# Editing an antibody Fv against YjiE

The target is the HTH-type transcriptional regulator YjiE from Pseudomonadota, possibly a single domain of it.

Target sequence: MNFSWLDDFLALDSTGNFSRAAEMRHMTQPAFGRRIKSLEEWIGTELFDRSTHPIRLTVAGEWFRTTATELLEQIAKVPGEARRIAQATSSSLPFAATHALSFTFLPGWLQKFDALTTGGT

Starting Fv, numbered sequentially along each chain: VH: QVQLVQSGAEVKKPGSSVKVSCKASGGSLNDFKVSWVRQAPGQGLEWMGGIYPLFDAANYAQKFQGRVTITADESSAYMELSSLRSEDTAVYYCATGSEEVGDYAFGYWGQGTLVTVSS VL: DIQMTQSPSTLSASVGDRVTITCRASQNIDYLLAWYQQKPGKAPNLLIYKANTLYTGVPSRFSGSGSGTEFTLTISSLQPDDLATYYCQQSNSPYTFGQGTKVEVK

This is the structural model for those sequences.
Amino acid sequence: MNFSWLDDFLALDSTGNFSRAAEMRHMTQPAFGRRIKSLEEWIGTELFDRSTHPIRLTVAGEWFRTTATELLEQIAKVPGEARRIAQATSSSLPFAATHALSFTFLPGWLQKFDALTTGGT
Amino acid sequence: QVQLVQSGAEVKKPGSSVKVSCKASGGSLNDFKVSWVRQAPGQGLEWMGGIYPLFDAANYAQKFQGRVTITADESSAYMELSSLRSEDTAVYYCATGSEEVGDYAFGYWGQGTLVTVSS
Amino acid sequence: DIQMTQSPSTLSASVGDRVTITCRASQNIDYLLAWYQQKPGKAPNLLIYKANTLYTGVPSRFSGSGSGTEFTLTISSLQPDDLATYYCQQSNSPYTFGQGTKVEVK
């Protein structure tokens, strides 16, 4: 499961159109289609009803919209929560261990979450 | 370059069904919506429906809902029109988008299949 | 159901003329319009998509403009090879075509 698939889902929901959603996500329409397919395969059910115009959500898709929005909100909080925990931990940890964790561990994986939450540009 | 090759001309009686095939060469149909467009003699173009092969999901123009069925596999698409009438006499085209045009337009067209409905 | 209305239905012009064909949508379709050329006995060929983007391989004398409900196809200098019927097509609500504009030699 790729977290950027949540942004892809929301783009298709808002546009009802694969080509327009692909443009919003800065990719070709075939690439976008495969990402939506991958998300639905991972979920195990269709999230979009493609027999309608515009493309609409299934019942499962309506549930997933709420879930995807909540997940993206929680991901957006991760950098702030991690920094707060690191500050609290540094008041209670030996200086050398805290320093090493702060410089080498935190920036790399937080940057990956930031890229996913900001749309990966 | 994708080329779309359609099955040959058909002569049908009223009330019967016809199934037209469209085969892709030089590529796959999975990437784009495959549409069926017809043209009666001396008339304009009319979209009948299309399928996203990747999703096995079709949608149809309201006029043809209930009479048309569109299916596909990775190399071919099929259109079946039932309860034929004389006004269904037309050339039937398959058409797809491309990497350049996506679903905004039809970049690739088959050569057309004449279906004649007569007693 | 988005209706597409083309004008004129038939157009007589001489080689070298500037030719303009208009297409009107019954509701806002943004930029979601394509233009096709069709010669007798042949499949249509794409000319313009997204209202004003020239399809690869199409001569630069063809251009498109407009947005919303009003769109124009222009041929800057008509060539003999351009004598054909032209169709607009919206892609906002799956697809509908205009009724066609036949371009003939005067």

All structures and binding outcomes here are computed predictions, not measurements.

## Round 1: light-chain S93Y

Once light-chain S93Y is introduced, the predicted interaction with the target weakens. In CDR-L3, serine only grazes the target's H53, whereas tyrosine lies against both H53 and P54. The added contact does not explain the decline, and S93 stays.

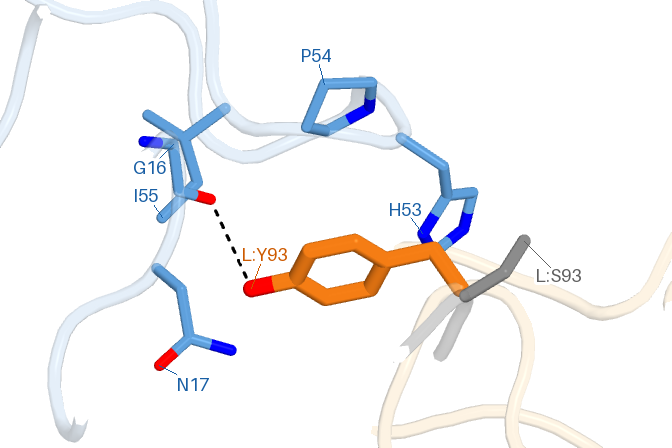
Light-chain S93Y near target H53 and P54, with the old side chain in gray, the new one in orange and target residues in blue. Dashes in these pictures mark polar contacts in a single prediction; the text follows the consensus of the predictions, so the two can differ.

## Round 2: heavy-chain F32Y and light-chain Y55R

For the variant with heavy-chain F32Y and light-chain Y55R, the predicted strength of binding grows. In CDR-H1, phenylalanine rests on the target's P30. Tyrosine keeps that contact and also reaches Q29, whose amide may suit a more polar ring. Light-chain position 55, in CDR-L2, has no lasting target contact with either residue. Neither edit is tested alone, so the credit cannot be assigned. Both are carried forward.

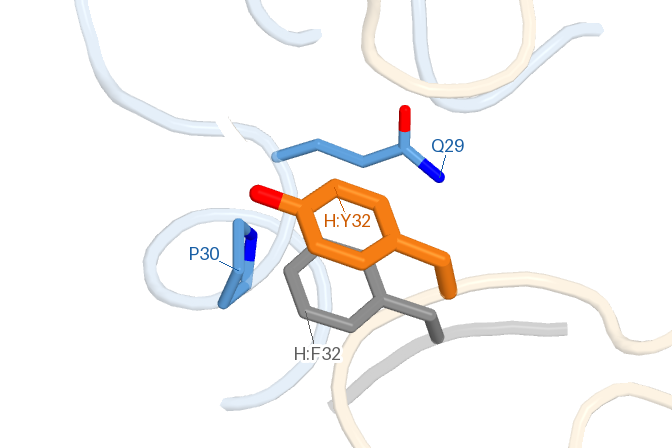
Heavy-chain F32Y beside target Q29 and P30.

## Round 3: heavy-chain Y52V

Relative to the best design so far, heavy-chain Y52V greatly weakens the predicted association. The CDR-H2 tyrosine sits against the target's F18, and with valine the complex cannot be modelled reliably. A short, branched side chain probably cannot replace this meeting of aromatic rings. Y52 stays.

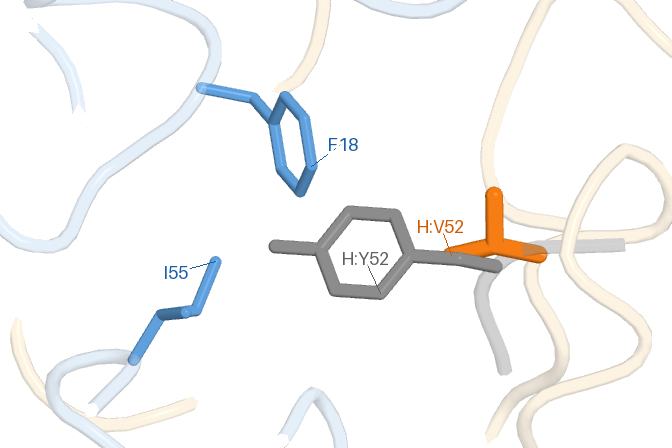
Heavy-chain Y52V with target F18 and I55.

## Round 4: light-chain N92A

Think of light-chain N92A as a roughly neutral edit for predicted binding. The CDR-L3 asparagine takes part in a backbone hydrogen bond with the target's H53, while alanine makes no persistent contact. That bond appears to contribute little, and the edit is not adopted.

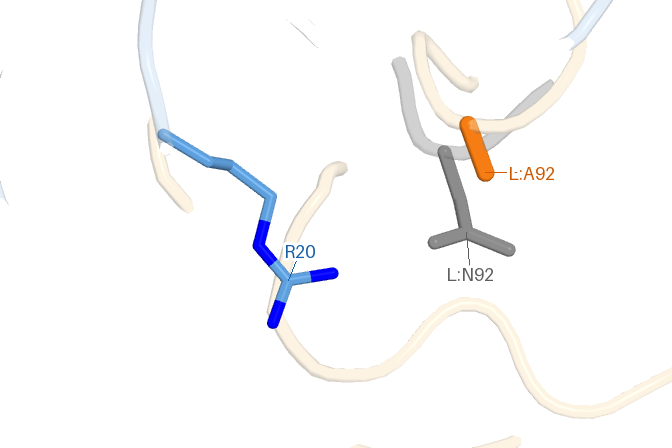
Light-chain N92A with target R20.

## Round 5: heavy-chain L54D

Against the target, the heavy-chain L54D variant is predicted to perform worse than the best design so far. The CDR-H2 leucine lies along the target's G33, R34 and K37, with a backbone hydrogen bond to K37. Aspartate merely brushes K37. Heavy-chain F55 also loses the target's G33 and I36, and heavy-chain N59 loses S51.

Although this helix is basic, it seems to favor nonpolar cover for its exposed glycine and long side-chain stems over an opposite charge. L54 stays.

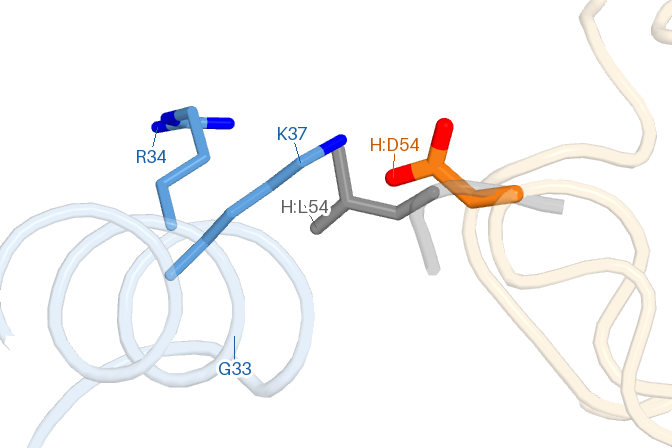
Heavy-chain L54D beside target G33, R34 and K37.

## Round 6: light-chain P94R

As long as light-chain P94R is included, the binder is expected to outbind the best design so far. The CDR-L3 proline leans on the target's H53, whereas arginine hydrogen-bonds to it, including backbone to backbone. Heavy-chain K33 gains a hydrogen bond to H53 and light-chain Y95 settles against it, while light-chain N92 loses its bond there.

Proline has no backbone NH and restricts a loop's shape, so replacing it may help the two backbones pair. P94R is carried forward.

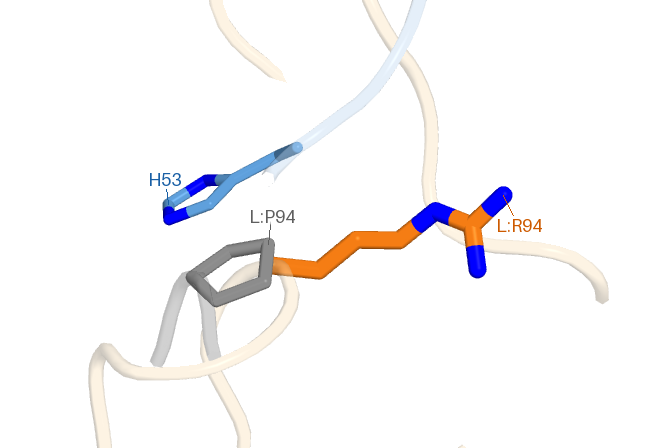
Light-chain P94R beside target H53.

## Round 7: heavy-chain F55Y

With heavy-chain F55Y in place, the modelled interaction weakens. The CDR-H2 phenylalanine nestles among the target's F18, G33, I36, K37 and R50, but tyrosine retains only R50. Heavy-chain L54 also loses contact with G33 and R34 and its hydrogen bond to K37, although light-chain Y31 gains contact with the target's R20. The largely nonpolar recess probably has no comfortable place for a hydroxyl. F55 stays.

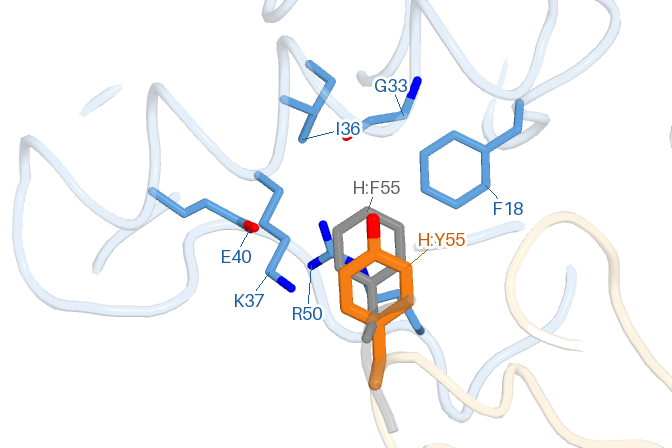
Heavy-chain F55Y among target F18, G33, I36, K37 and R50.

## Round 8: heavy-chain D103A and light-chain Y95D

For the variant with heavy-chain D103A and light-chain Y95D, predicted binding strength shrinks sharply. D103, in CDR-H3, hydrogen-bonds to the target's S19 and Q29, partly through backbone atoms, and Y95, in CDR-L3, rests against H53. The variant has no dependable modelled placement. Losing the carboxylate, trading a ring for a charge, or both could be responsible. Neither edit is kept.

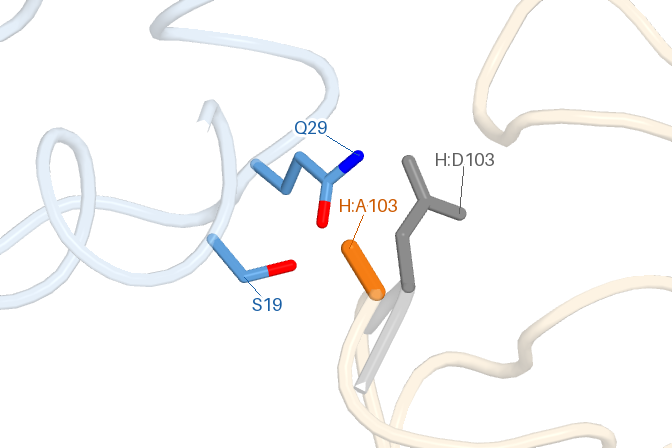
Heavy-chain D103A near target S19 and Q29, with the variant laid onto the earlier design's pose.

## Round 9: heavy-chain D31T and light-chain R94E

Compared with the best design so far, heavy-chain D31T with light-chain R94E greatly weakens the computed association. In CDR-H1, threonine touches the target's P30 just as aspartate does. In CDR-L3, glutamate still contacts and hydrogen-bonds to H53, but the backbone-to-backbone pairing disappears.

Heavy-chain K33 loses its bond to H53, heavy-chain D103 its backbone bond to Q29, and heavy-chain Y104 its close fit against E23. The charge reversal may shift the whole interface, but its effect is not separated from that of D31T. Both edits are dropped.

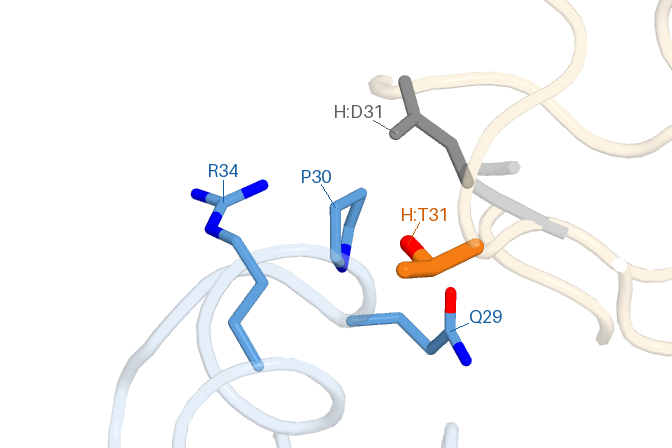
Heavy-chain D31T near target Q29, P30 and R34.

## Round 10: heavy-chain A57Y

Heavy-chain A57Y amounts to a large downgrade to predicted binding. The CDR-H2 alanine fits against the target's R50, and with tyrosine the binder's position becomes uncertain. Aromatic rings often stack well on arginine, but this spot probably lacks the room. A57 stays.

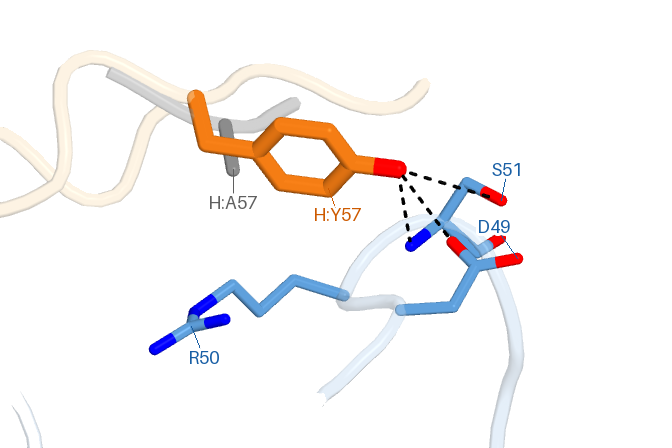
Heavy-chain A57Y beside target D49, R50 and S51.

## Round 11: heavy-chain F55V and light-chain N92V

The variant with heavy-chain F55V and light-chain N92V is predicted to perform far worse than the best design so far. No trustworthy arrangement of the complex emerges. N92 only skims the target's H53 and P54, whereas F55 fills the recess by F18 and I36. Valine is nonpolar but probably too small to do the same, making F55V the likelier cause, though it is not isolated. Neither edit is kept.

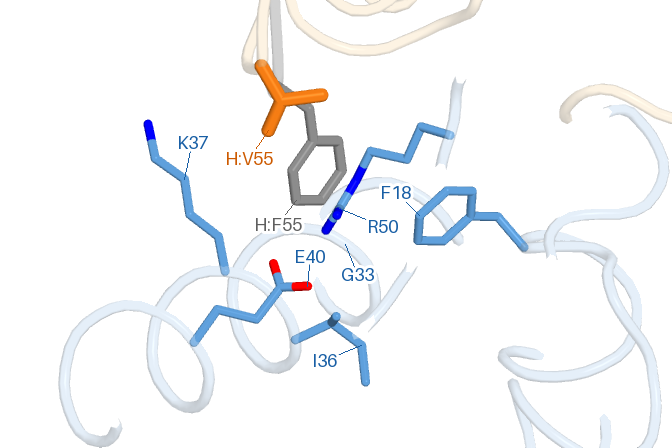
Heavy-chain F55V among target F18, G33, I36, K37 and R50.

## Round 12: light-chain N92K

With light-chain N92K included, the binder is expected to track the best design so far closely. Lysine, like asparagine, only grazes the target's H53 and P54. Light-chain D30 loses its salt bridge to the target's R20 at no evident cost. Together with N92A, this suggests a tolerant position at the rim. N92 stays.

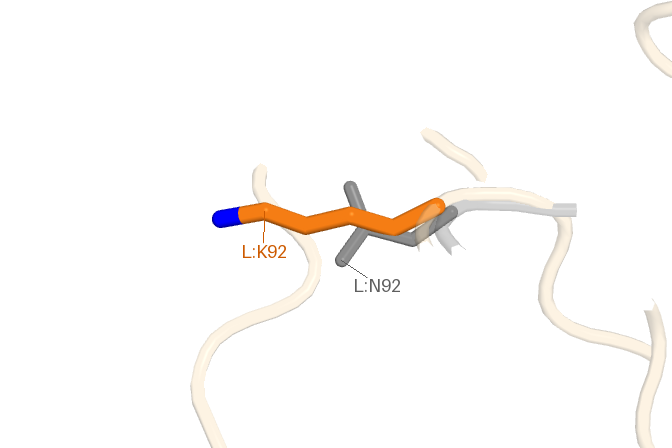
Light-chain N92K, with no target residue close enough to be drawn.

## Round 13: heavy-chain Y104E and light-chain R94K

Once heavy-chain Y104E and light-chain R94K are introduced, the predicted interaction weakens. The CDR-H3 tyrosine spans the target's S19, R20 and E23 and hydrogen-bonds to E23. Glutamate touches only S19, and its charge may be unwelcome near E23.

Lysine at light-chain 94 preserves the backbone pairing with H53, though arginine's other bond there gives way to simple contact. The heavy-chain K33 bond to H53 and the light-chain D30 salt bridge to R20 also vanish. Either edit could contribute, and both are dropped.

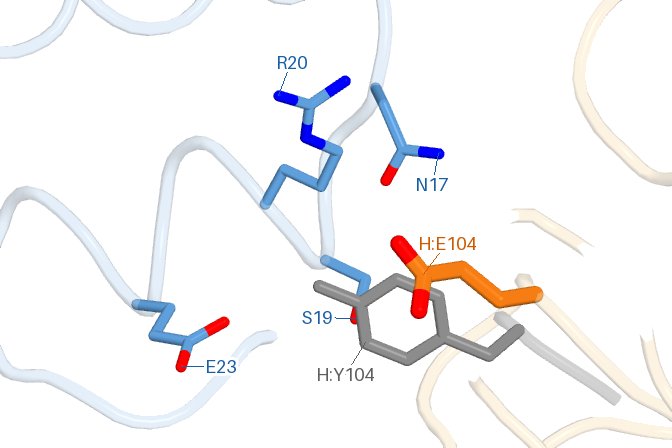
Heavy-chain Y104E near target S19, R20 and E23.

## Round 14: heavy-chain Y32H and F55K

For the variant with heavy-chain Y32H and F55K, the computed strength of binding falls steeply. The model cannot place it with confidence. Histidine offers a smaller ring to the target's Q29 and P30, while lysine brings positive charge to a nonpolar recess flanked by K37 and R50. The latter mismatch fits the other results at heavy-chain 55, but the edits are not separated. Neither is kept.

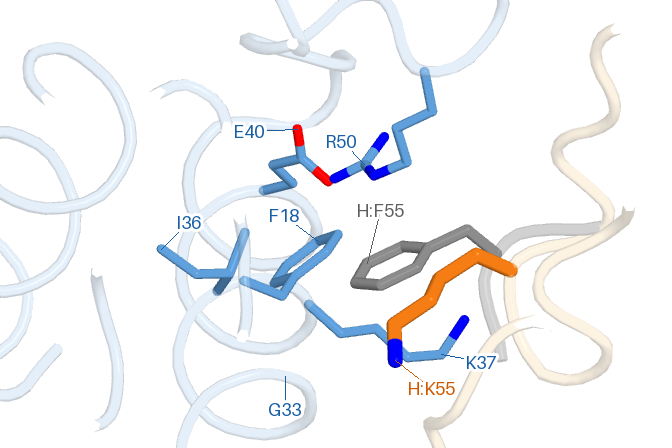
Heavy-chain F55K among target F18, I36, K37 and R50, with the variant laid onto the earlier design's pose.

## Round 15: heavy-chain K33T

Relative to the best design so far, heavy-chain K33T strengthens the predicted association. The CDR-H1 lysine hydrogen-bonds to the target's H53, whereas threonine has no stable target contact. Light-chain S91 and Y95 also lose their contacts with H53.

In exchange, heavy-chain Y52 gains a hydrogen bond to the target's Q29, and heavy-chain D103 fits against the same residue. Removing a long, charged side chain may let these neighbors settle around Q29. K33T is carried forward.

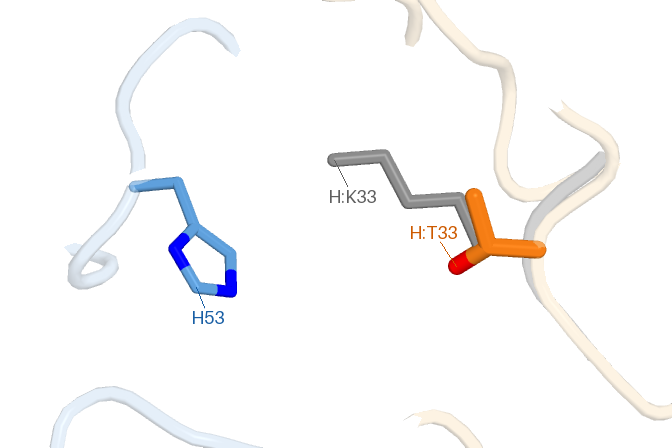
Heavy-chain K33T with target H53.

## The resulting design

The overall best carries heavy-chain F32Y and K33T with light-chain Y55R and P94R. It is predicted to bind far better than the starting Fv, and its modelled interface is moderately confident.

Final Fv: VH: QVQLVQSGAEVKKPGSSVKVSCKASGGSLNDYTVSWVRQAPGQGLEWMGGIYPLFDAANYAQKFQGRVTITADESSAYMELSSLRSEDTAVYYCATGSEEVGDYAFGYWGQGTLVTVSS VL: DIQMTQSPSTLSASVGDRVTITCRASQNIDYLLAWYQQKPGKAPNLLIYKANTLRTGVPSRFSGSGSGTEFTLTISSLQPDDLATYYCQQSNSRYTFGQGTKVEVK

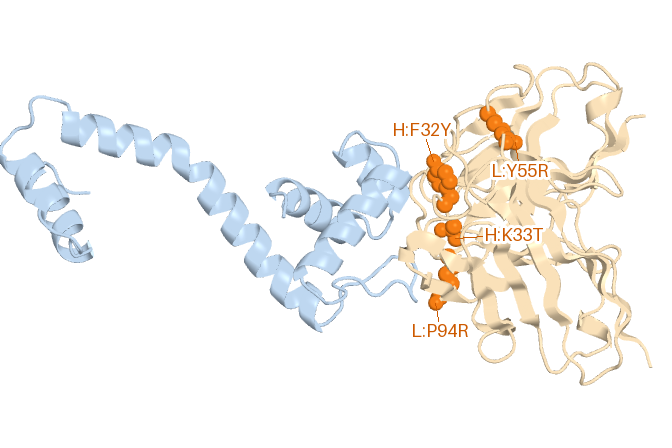
The whole final complex, with the target in pale blue, the binder in pale orange and side chains that differ from the start as orange spheres.

## What this target wants from a binder

The predictions favor a closely fitted, largely nonpolar CDR-H2. That means heavy-chain Y52 against the target's F18, L54 along G33, R34 and K37, F55 in the recess by F18 and I36, and a small residue at 57 beside R50.

Around the target's Q29, they favor hydrogen-bonding partners such as heavy-chain Y52 and D103, with threonine preferred to lysine at heavy-chain 33. Heavy-chain Y32 covers Q29 and P30, and heavy-chain Y104 covers S19, R20 and E23. The evidence for Y32, D103 and Y104 comes only from paired edits.

On the light chain, arginine is favored over proline at 94, where it pairs with the backbone of the target's H53. Light-chain D30 and K50 form salt bridges to R20 and E23, though the former appears dispensable. Light-chain 92 tolerates alanine or lysine.

The predictions argue against shrinking heavy-chain 52, making heavy-chain 54 acidic, replacing heavy-chain F55 even with tyrosine, or placing a bulky ring at heavy-chain 57 or light-chain 93. Less certainly, they disfavor acidic residues at light-chain 94 and 95 and heavy-chain 104.